Designing a minibinder against a Verrucomicrobiaceae flavodoxin-like protein

The starting design is an 89-residue minibinder that lays its third and fourth helices against a flavodoxin-like domain-containing protein from Verrucomicrobiaceae.

Target sequence: MSKPILILYGSVTGNSEHCADKAADVARSRGYDVTVEDMARSSPQVLRDFSTVLIVTSTYGDGDPPDGTEDFYRAVVQEKNMLLTHLRFSVLALGDKNYDQFCKTGKDYDDALELLGATRIHPRTDCDWDFDDASDTWVEGVFTALAEDRILMAA

Starting design: MSEKEIKKKAKELVKKIKKVEDEMEDELSEEILEKLNKLAEELKKLVKGASYEELTLWSRYFNQGFAKYGVTTEEIQKIFFQVLVDAAN

Computed backbone of the complex, before any changes:
Amino acid sequence: MSKPILILYGSVTGNSEHCADKAADVARSRGYDVTVEDMARSSPQVLRDFSTVLIVTSTYGDGDPPDGTEDFYRAVVQEKNMLLTHLRFSVLALGDKNYDQFCKTGKDYDDALELLGATRIHPRTDCDWDFDDASDTWVEGVFTALAEDRILMAA
Amino acid sequence: MSEKEIKKKAKELVKKIKKVEDEMEDELSEEILEKLNKLAEELKKLVKGASYEELTLWSRYFNQGFAKYGVTTEEIQKIFFQVLVDAAN
Repeated sequence: MSKPILILYGSVTGNSEHCADKAADVARSRGYDVTVEDMARSSPQVLRDFSTVLIVTSTYGDGDPPDGTEDFYRAVVQEKNMLLTHLRFSVLALGDKNYDQFCKTGKDYDDALELLGATRIHPRTDCDWDFDDASDTWVEGVFTALAEDRILMAA
Repeated sequence: MSEKEIKKKAKELVKKIKKVEDEMEDELSEEILEKLNKLAEELKKLVKGASYEELTLWSRYFNQGFAKYGVTTEEIQKIFFQVLVDAAN
């Protein structure tokens, strides 16, 4: 039985949600059990219930997380009260190079998850405003890495 | 501490941790925990005053080292990641 995948998104304009939904479609087409959640409506404790999390988040304003996701960001990035040694992860960060704090929220999650002991399965991808190609490449890379991991774990 | 130095020290510690894990039979005995806690104190001294950036590098090289040398016991891994998290807080 495949371990479930959690896809968490934080979105202002819907772009991160769109990318998360596409990643979920790919995951399901490859036989993974997938849950998609908005970080604005999710408890950080949900991270304990999954073996793999994919974070898809934009950065807003002066490097702020998307509106409504502040509690999730605080718990994971700032408070760091929960070790995540069971968890595998990758981050897709959406941003806009016209702003000084390009992809800061995604970078913050990527660093924090690693510090909490989670295992990065694919490098973070930082997307500019024209995110579709980078997002699609990230999705393919993530599921290639997950497929390789399933082979290694079966041995 | 430089990234190269962090990588080297993390590798040395992980090897010591693996040797202790190899001594373990089916559970974390008091003797095994005492040895692990001594290694955790070594790490605590090394990361005293470390920046957040340095601590993420420590965590990266512990993750890589645990995979490379085969430290698979989650309770053992948690002891050392907790040291890093405590230093960051």

Binder helix 3 follows the target helix bearing D111, E114 and L115 and reaches the loop beyond it, at A118 and T119. Helix 4 crosses target K80, L83 and T85 and also meets L115, L116 and G117.

All structures and binding outcomes here come from computation, not experiment. Each variant makes replacements in the binder and is compared with the working design, the best one up to that point.

1. K78T replaces a helix 4 lysine that packs against target L83. The replacement is predicted to destabilize the complex greatly, and no reliable binding arrangement emerges. Lysine's long hydrocarbon stem can cover a leucine, whereas threonine probably falls short and is also less suited to a helix.

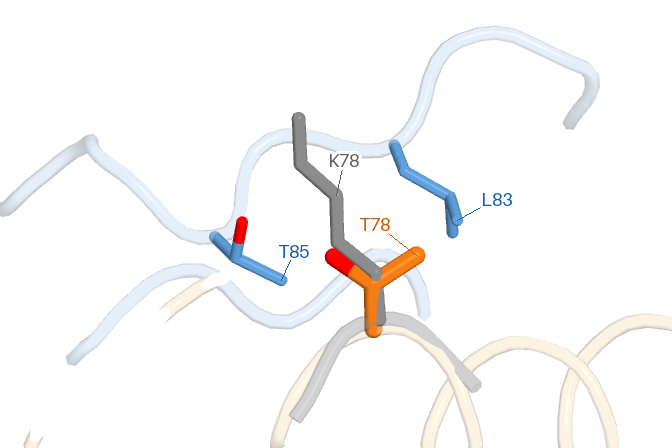
K78T beside target L83 and T85, with the old side chain gray, the new one orange and target residues blue. Each close-up shows one of several predicted models, with close polar atoms joined by dashes; a bond that most other predictions lack is treated as absent in the text.

2. F81K exchanges the helix 4 ring that rests on target T85 and G117. A large destabilization is predicted, with the binder's placement left uncertain. Glycine has no side chain, so a flat ring can lie close to its backbone. A flexible, charged lysine is likely a poor substitute.

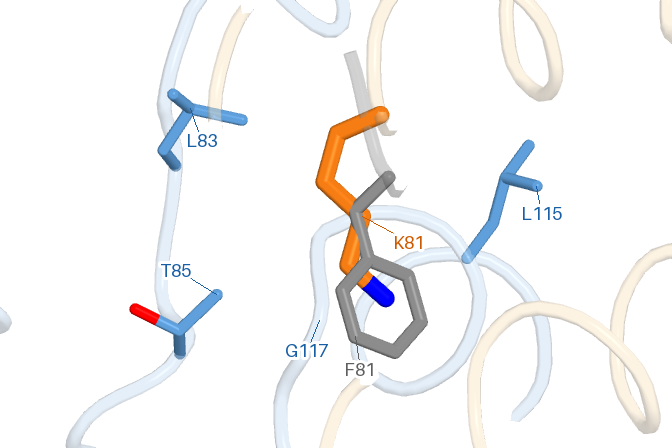
F81K with target L83, T85, L115 and G117.

3. Q82L+A88M alters two helix 4 residues: Q82 packs against target L83, and A88 grazes target L115. Together they are predicted to destabilize the complex severely. Without a trustworthy model of the bound state, neither replacement can be singled out, but added hydrophobic bulk evidently does not guarantee a fit.

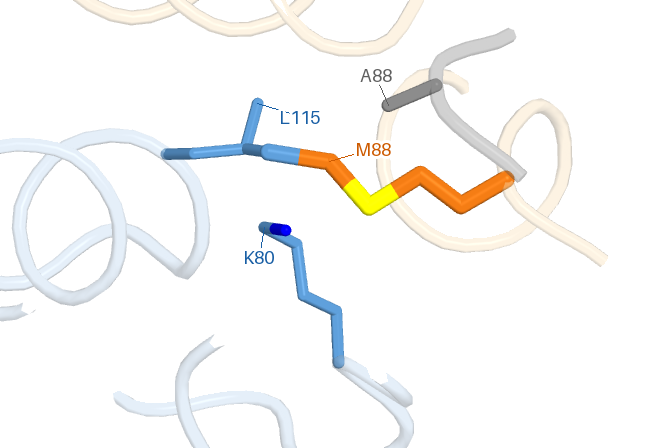
A88M near target K80 and L115.

4. S59A removes a helix 3 hydroxyl. The serine packs against target E114 and L115 and hydrogen-bonds to the E114 backbone. This variant is predicted to stabilize the complex greatly and becomes the working design. Alanine keeps both packing contacts, and binder E74 now packs against target T85. Alanine favors helices and carries no polar group to bury beside a leucine, which may outweigh the lost hydrogen bond.

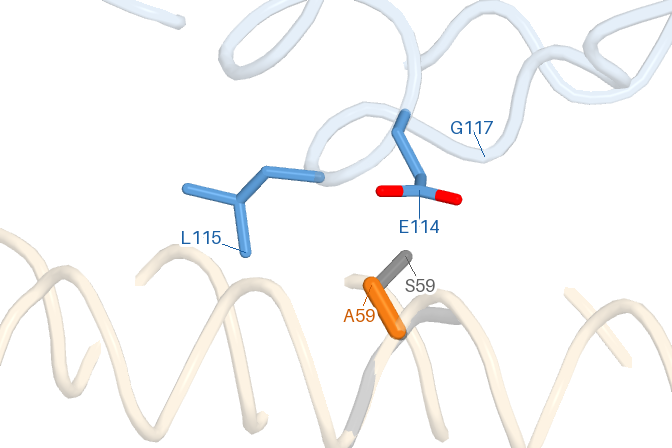
S59A with target E114, L115 and G117.

5. F62M replaces a helix 3 phenylalanine that has no consistent contact with the target. Predicted stability is essentially unchanged, so F62 stays. Methionine does not engage the target either, and although binder Q82 loses its packing on target L83, the position seems to tolerate either nonpolar residue.

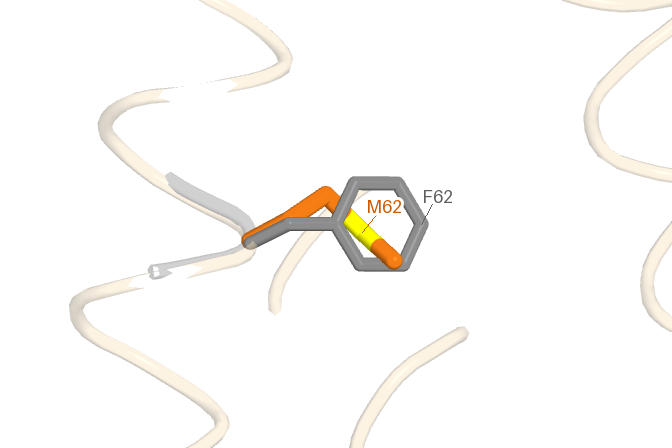
F62M, with no target residue near enough to draw.

6. V85F enlarges a helix 4 valine that sits against target K80 and L115. The larger residue is predicted to destabilize the complex. The ring reaches target K80, N81, M82 and L116, and binder A88 meets K80. However, position 85 leaves L115, and binder E74 and Q82 lose their packing on target T85 and L83. The ring probably pushes neighboring contacts apart.

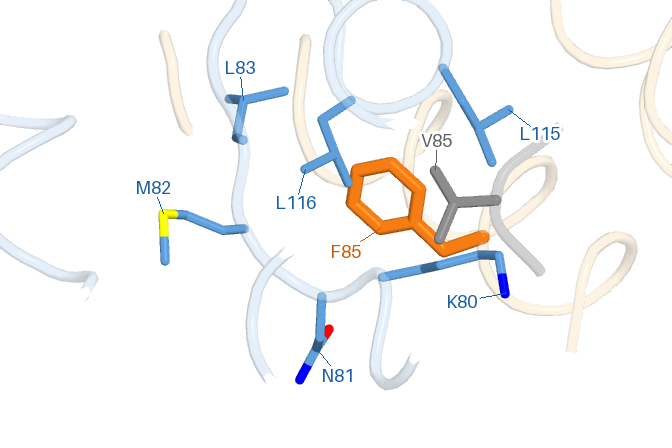
V85F among target K80, N81, M82, L83, L115 and L116.

7. V85G removes that same side chain from target K80 and L115. Here the predicted destabilization is large, and the binder finds no convincing placement. Glycine likely leaves a gap and loosens the helix. Taken with the phenylalanine result, this suggests a site sized for a compact nonpolar residue.

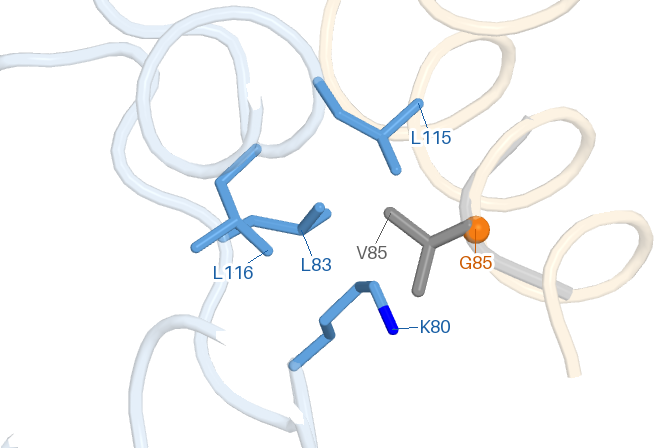
V85G overlaid on the working design's complex, with target K80, L83, L115 and L116.

8. Q77L replaces a helix 4 glutamine that only brushes target T85. Leucine is predicted to destabilize the complex sharply, leaving no dependable bound structure. So faint an original contact does not explain so large an effect.

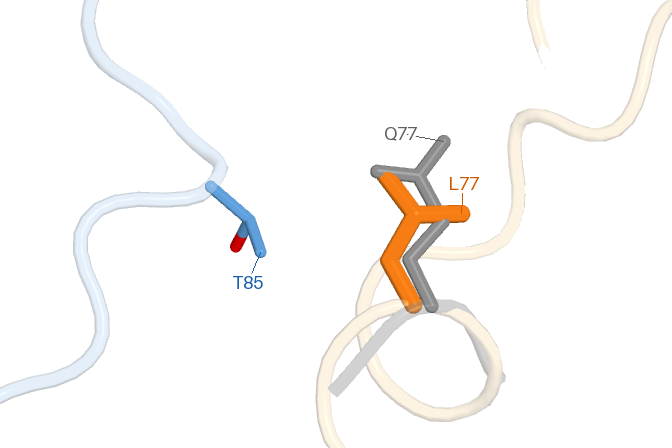
Q77L overlaid on the working design's complex, beside target T85.

9. E54Q+N89K changes E54, a helix 3 residue with no lasting target contact, and the terminal N89, which lightly touches target Q78, E79 and K80. The pair is predicted to stabilize the complex, and both replacements enter the working design. Neither new residue holds a consistent contact in this model. Both make the binder's charge more positive, which may suit an acidic target, but their contributions cannot be separated.

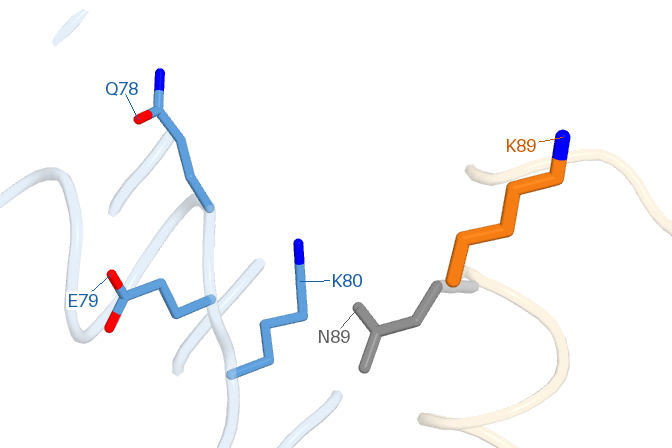
N89K near target Q78, E79 and K80.

10. Q82D+L84M changes the glutamine against target L83 and a helix 4 leucine that skims target L115. The prediction is that the pair destabilizes the complex. D82 loses L83, while M84 still only skims L115. Binder E74 gains a salt bridge to target R48, Q77 hydrogen-bonds to target T85, and N63 switches its backbone partner from target A118 to G117. Meanwhile, binder T56 and A59 lose their packing on target D111 and E114. The new polar contacts apparently fail to repay the lost packing, though either replacement could be responsible.

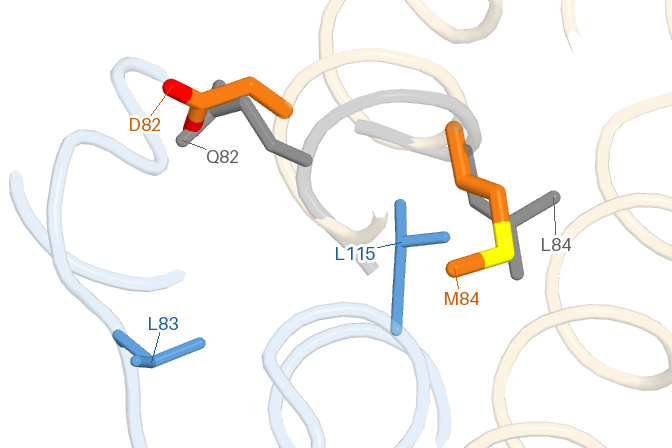
Q82D+L84M with target L83 and L115.

11. Y52E replaces the helix 3 tyrosine that spans target K80, D111 and L115. This is predicted to destabilize the complex greatly. The binder adopts a different orientation, in which E52 has no stable partner. Glutamate lacks the ring's broad packing surface, and target D111 may repel it from the original site.

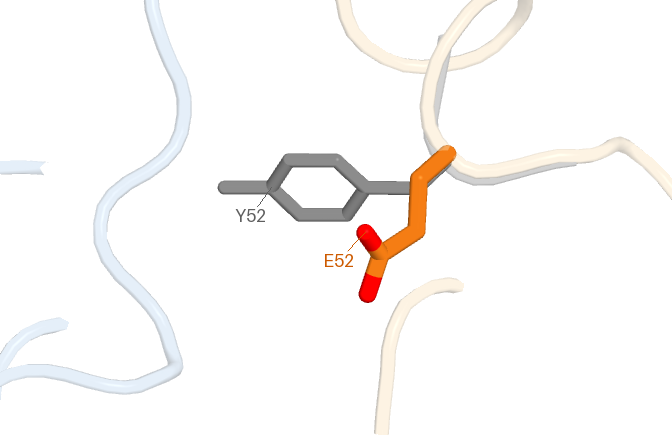
Y52E, with the working design overlaid on the variant's complex and no target residue near enough to draw.

12. Q82F alone changes the glutamine packed against target L83. Destabilization is predicted. The ring scarcely reaches L83, and binder E74 loses its packing on target T85. Glutamine's slender, flexible shape may matter more here than hydrophobicity, which is consistent with the paired leucine and aspartate variants.

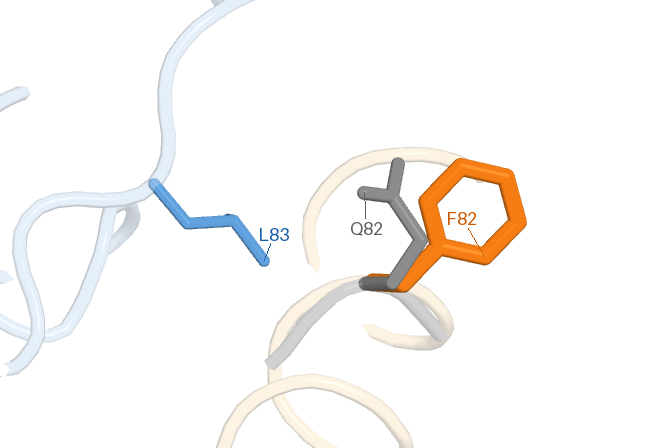
Q82F beside target L83.

13. T56V swaps a hydroxyl for a methyl group on a helix 3 residue that packs against target D111. Valine is predicted to stabilize the complex and joins the working design. It keeps the D111 contact, while binder Y52 loses its own. As with S59A, a nonpolar residue of similar size may pay less to shed water against this target helix.

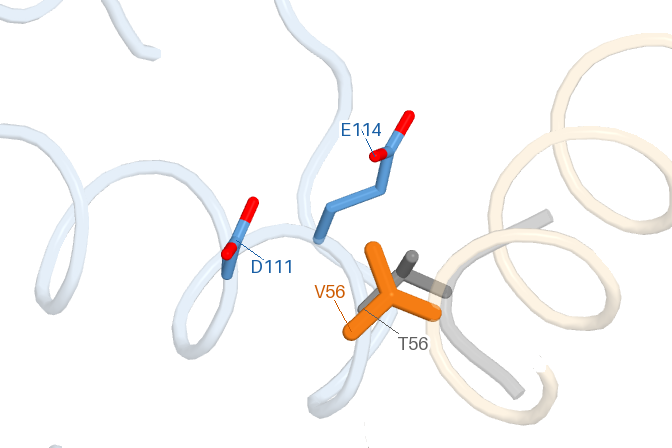
T56V with target D111 and E114.

14. Q77N shortens the glutamine at the edge of target T85 by one carbon. The shorter amide is predicted to destabilize the complex markedly. The binder shifts, N77 packs against target R30, and binder E74 and K78 lose their packing on target H86 and T85. Since leucine also fares poorly, glutamine's combination of length and polarity may matter, though its contacts do not show why.

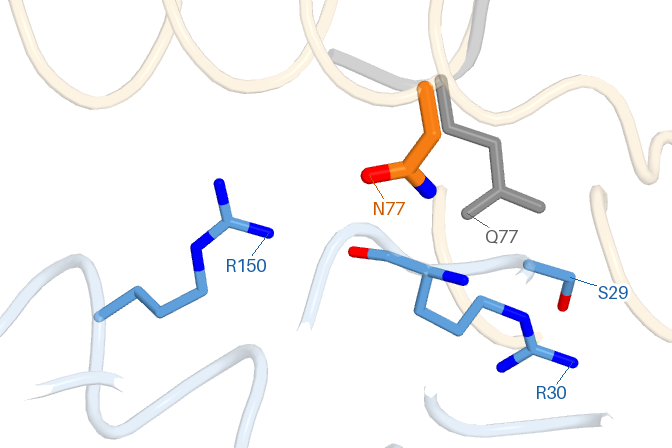
Q77N near target S29, R30 and R150, with the working design overlaid on the variant's complex.

15. E74Y replaces a helix 4 glutamate that packs against target T85 and H86 and hydrogen-bonds to T85 and the H86 backbone. The prediction is a severe destabilization. The binder sits differently, with Y74 packed against target D111 and L115 and hydrogen-bonded to E114 and the D111 backbone. Tyrosine probably cannot reproduce the carboxylate's hold on the original loop.

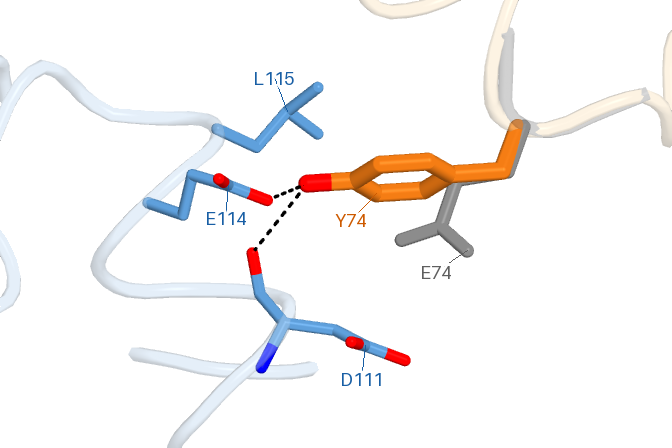
E74Y with target D111, E114 and L115, and the working design overlaid on the variant's complex.

16. L84T puts a smaller, polar residue in place of the leucine that skims target L115. It is predicted to leave stability about the same, and L84 is retained. Threonine touches L115 just as lightly, binder A88 gains packing on target K80, and A59 loses it on target E114. Position 84 appears peripheral.

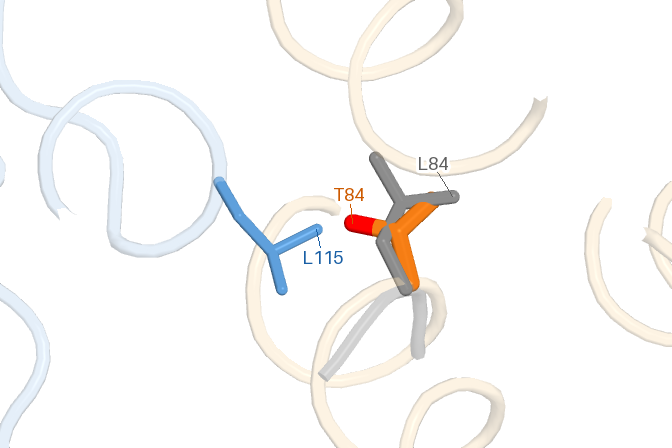
L84T beside target L115.

The best design overall carries E54Q+T56V+S59A+N89K. It is predicted to form a much more stable complex than the starting design, with a confidently modelled interface. In this model, binder K89 packs against target K80 and hydrogen-bonds to N81, contacts not seen when it was introduced.

Final design: MSEKEIKKKAKELVKKIKKVEDEMEDELSEEILEKLNKLAEELKKLVKGASYEQLVLWARYFNQGFAKYGVTTEEIQKIFFQVLVDAAK

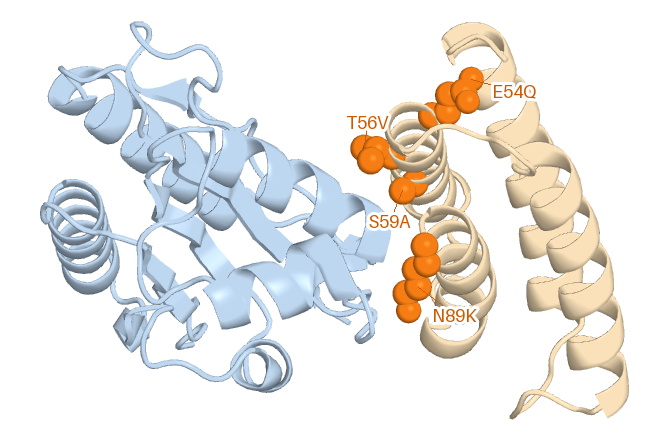
The final complex, with the target pale blue, the binder pale orange and side chains that differ from the start as orange spheres.

On binder helix 3, the predictions favor compact nonpolar residues, V56 and A59, facing target D111, E114 and L115, with the Y52 ring over target K80 and L115. Binder R60 forms a salt bridge with target E114, despite lying near target R120, and N63 hydrogen-bonds to target A118 and T119. Neither binder position was varied.

On helix 4, they favor the E74 carboxylate at target T85 and H86, long flexible K78 and Q82 over target L83, the F81 ring on target T85 and G117, and a valine at 85 against target L115 and L116. Glutamine is preferred at 77, while 62 and 84 show some tolerance. A more positive binder charge may also help.

The predictions argue against trading the rings at 52 and 81 for charged residues, shortening 77 or 78, placing rings at 74, 82 or 85, and removing the side chain at 85. They also caution against adding contacts at the expense of existing close packing.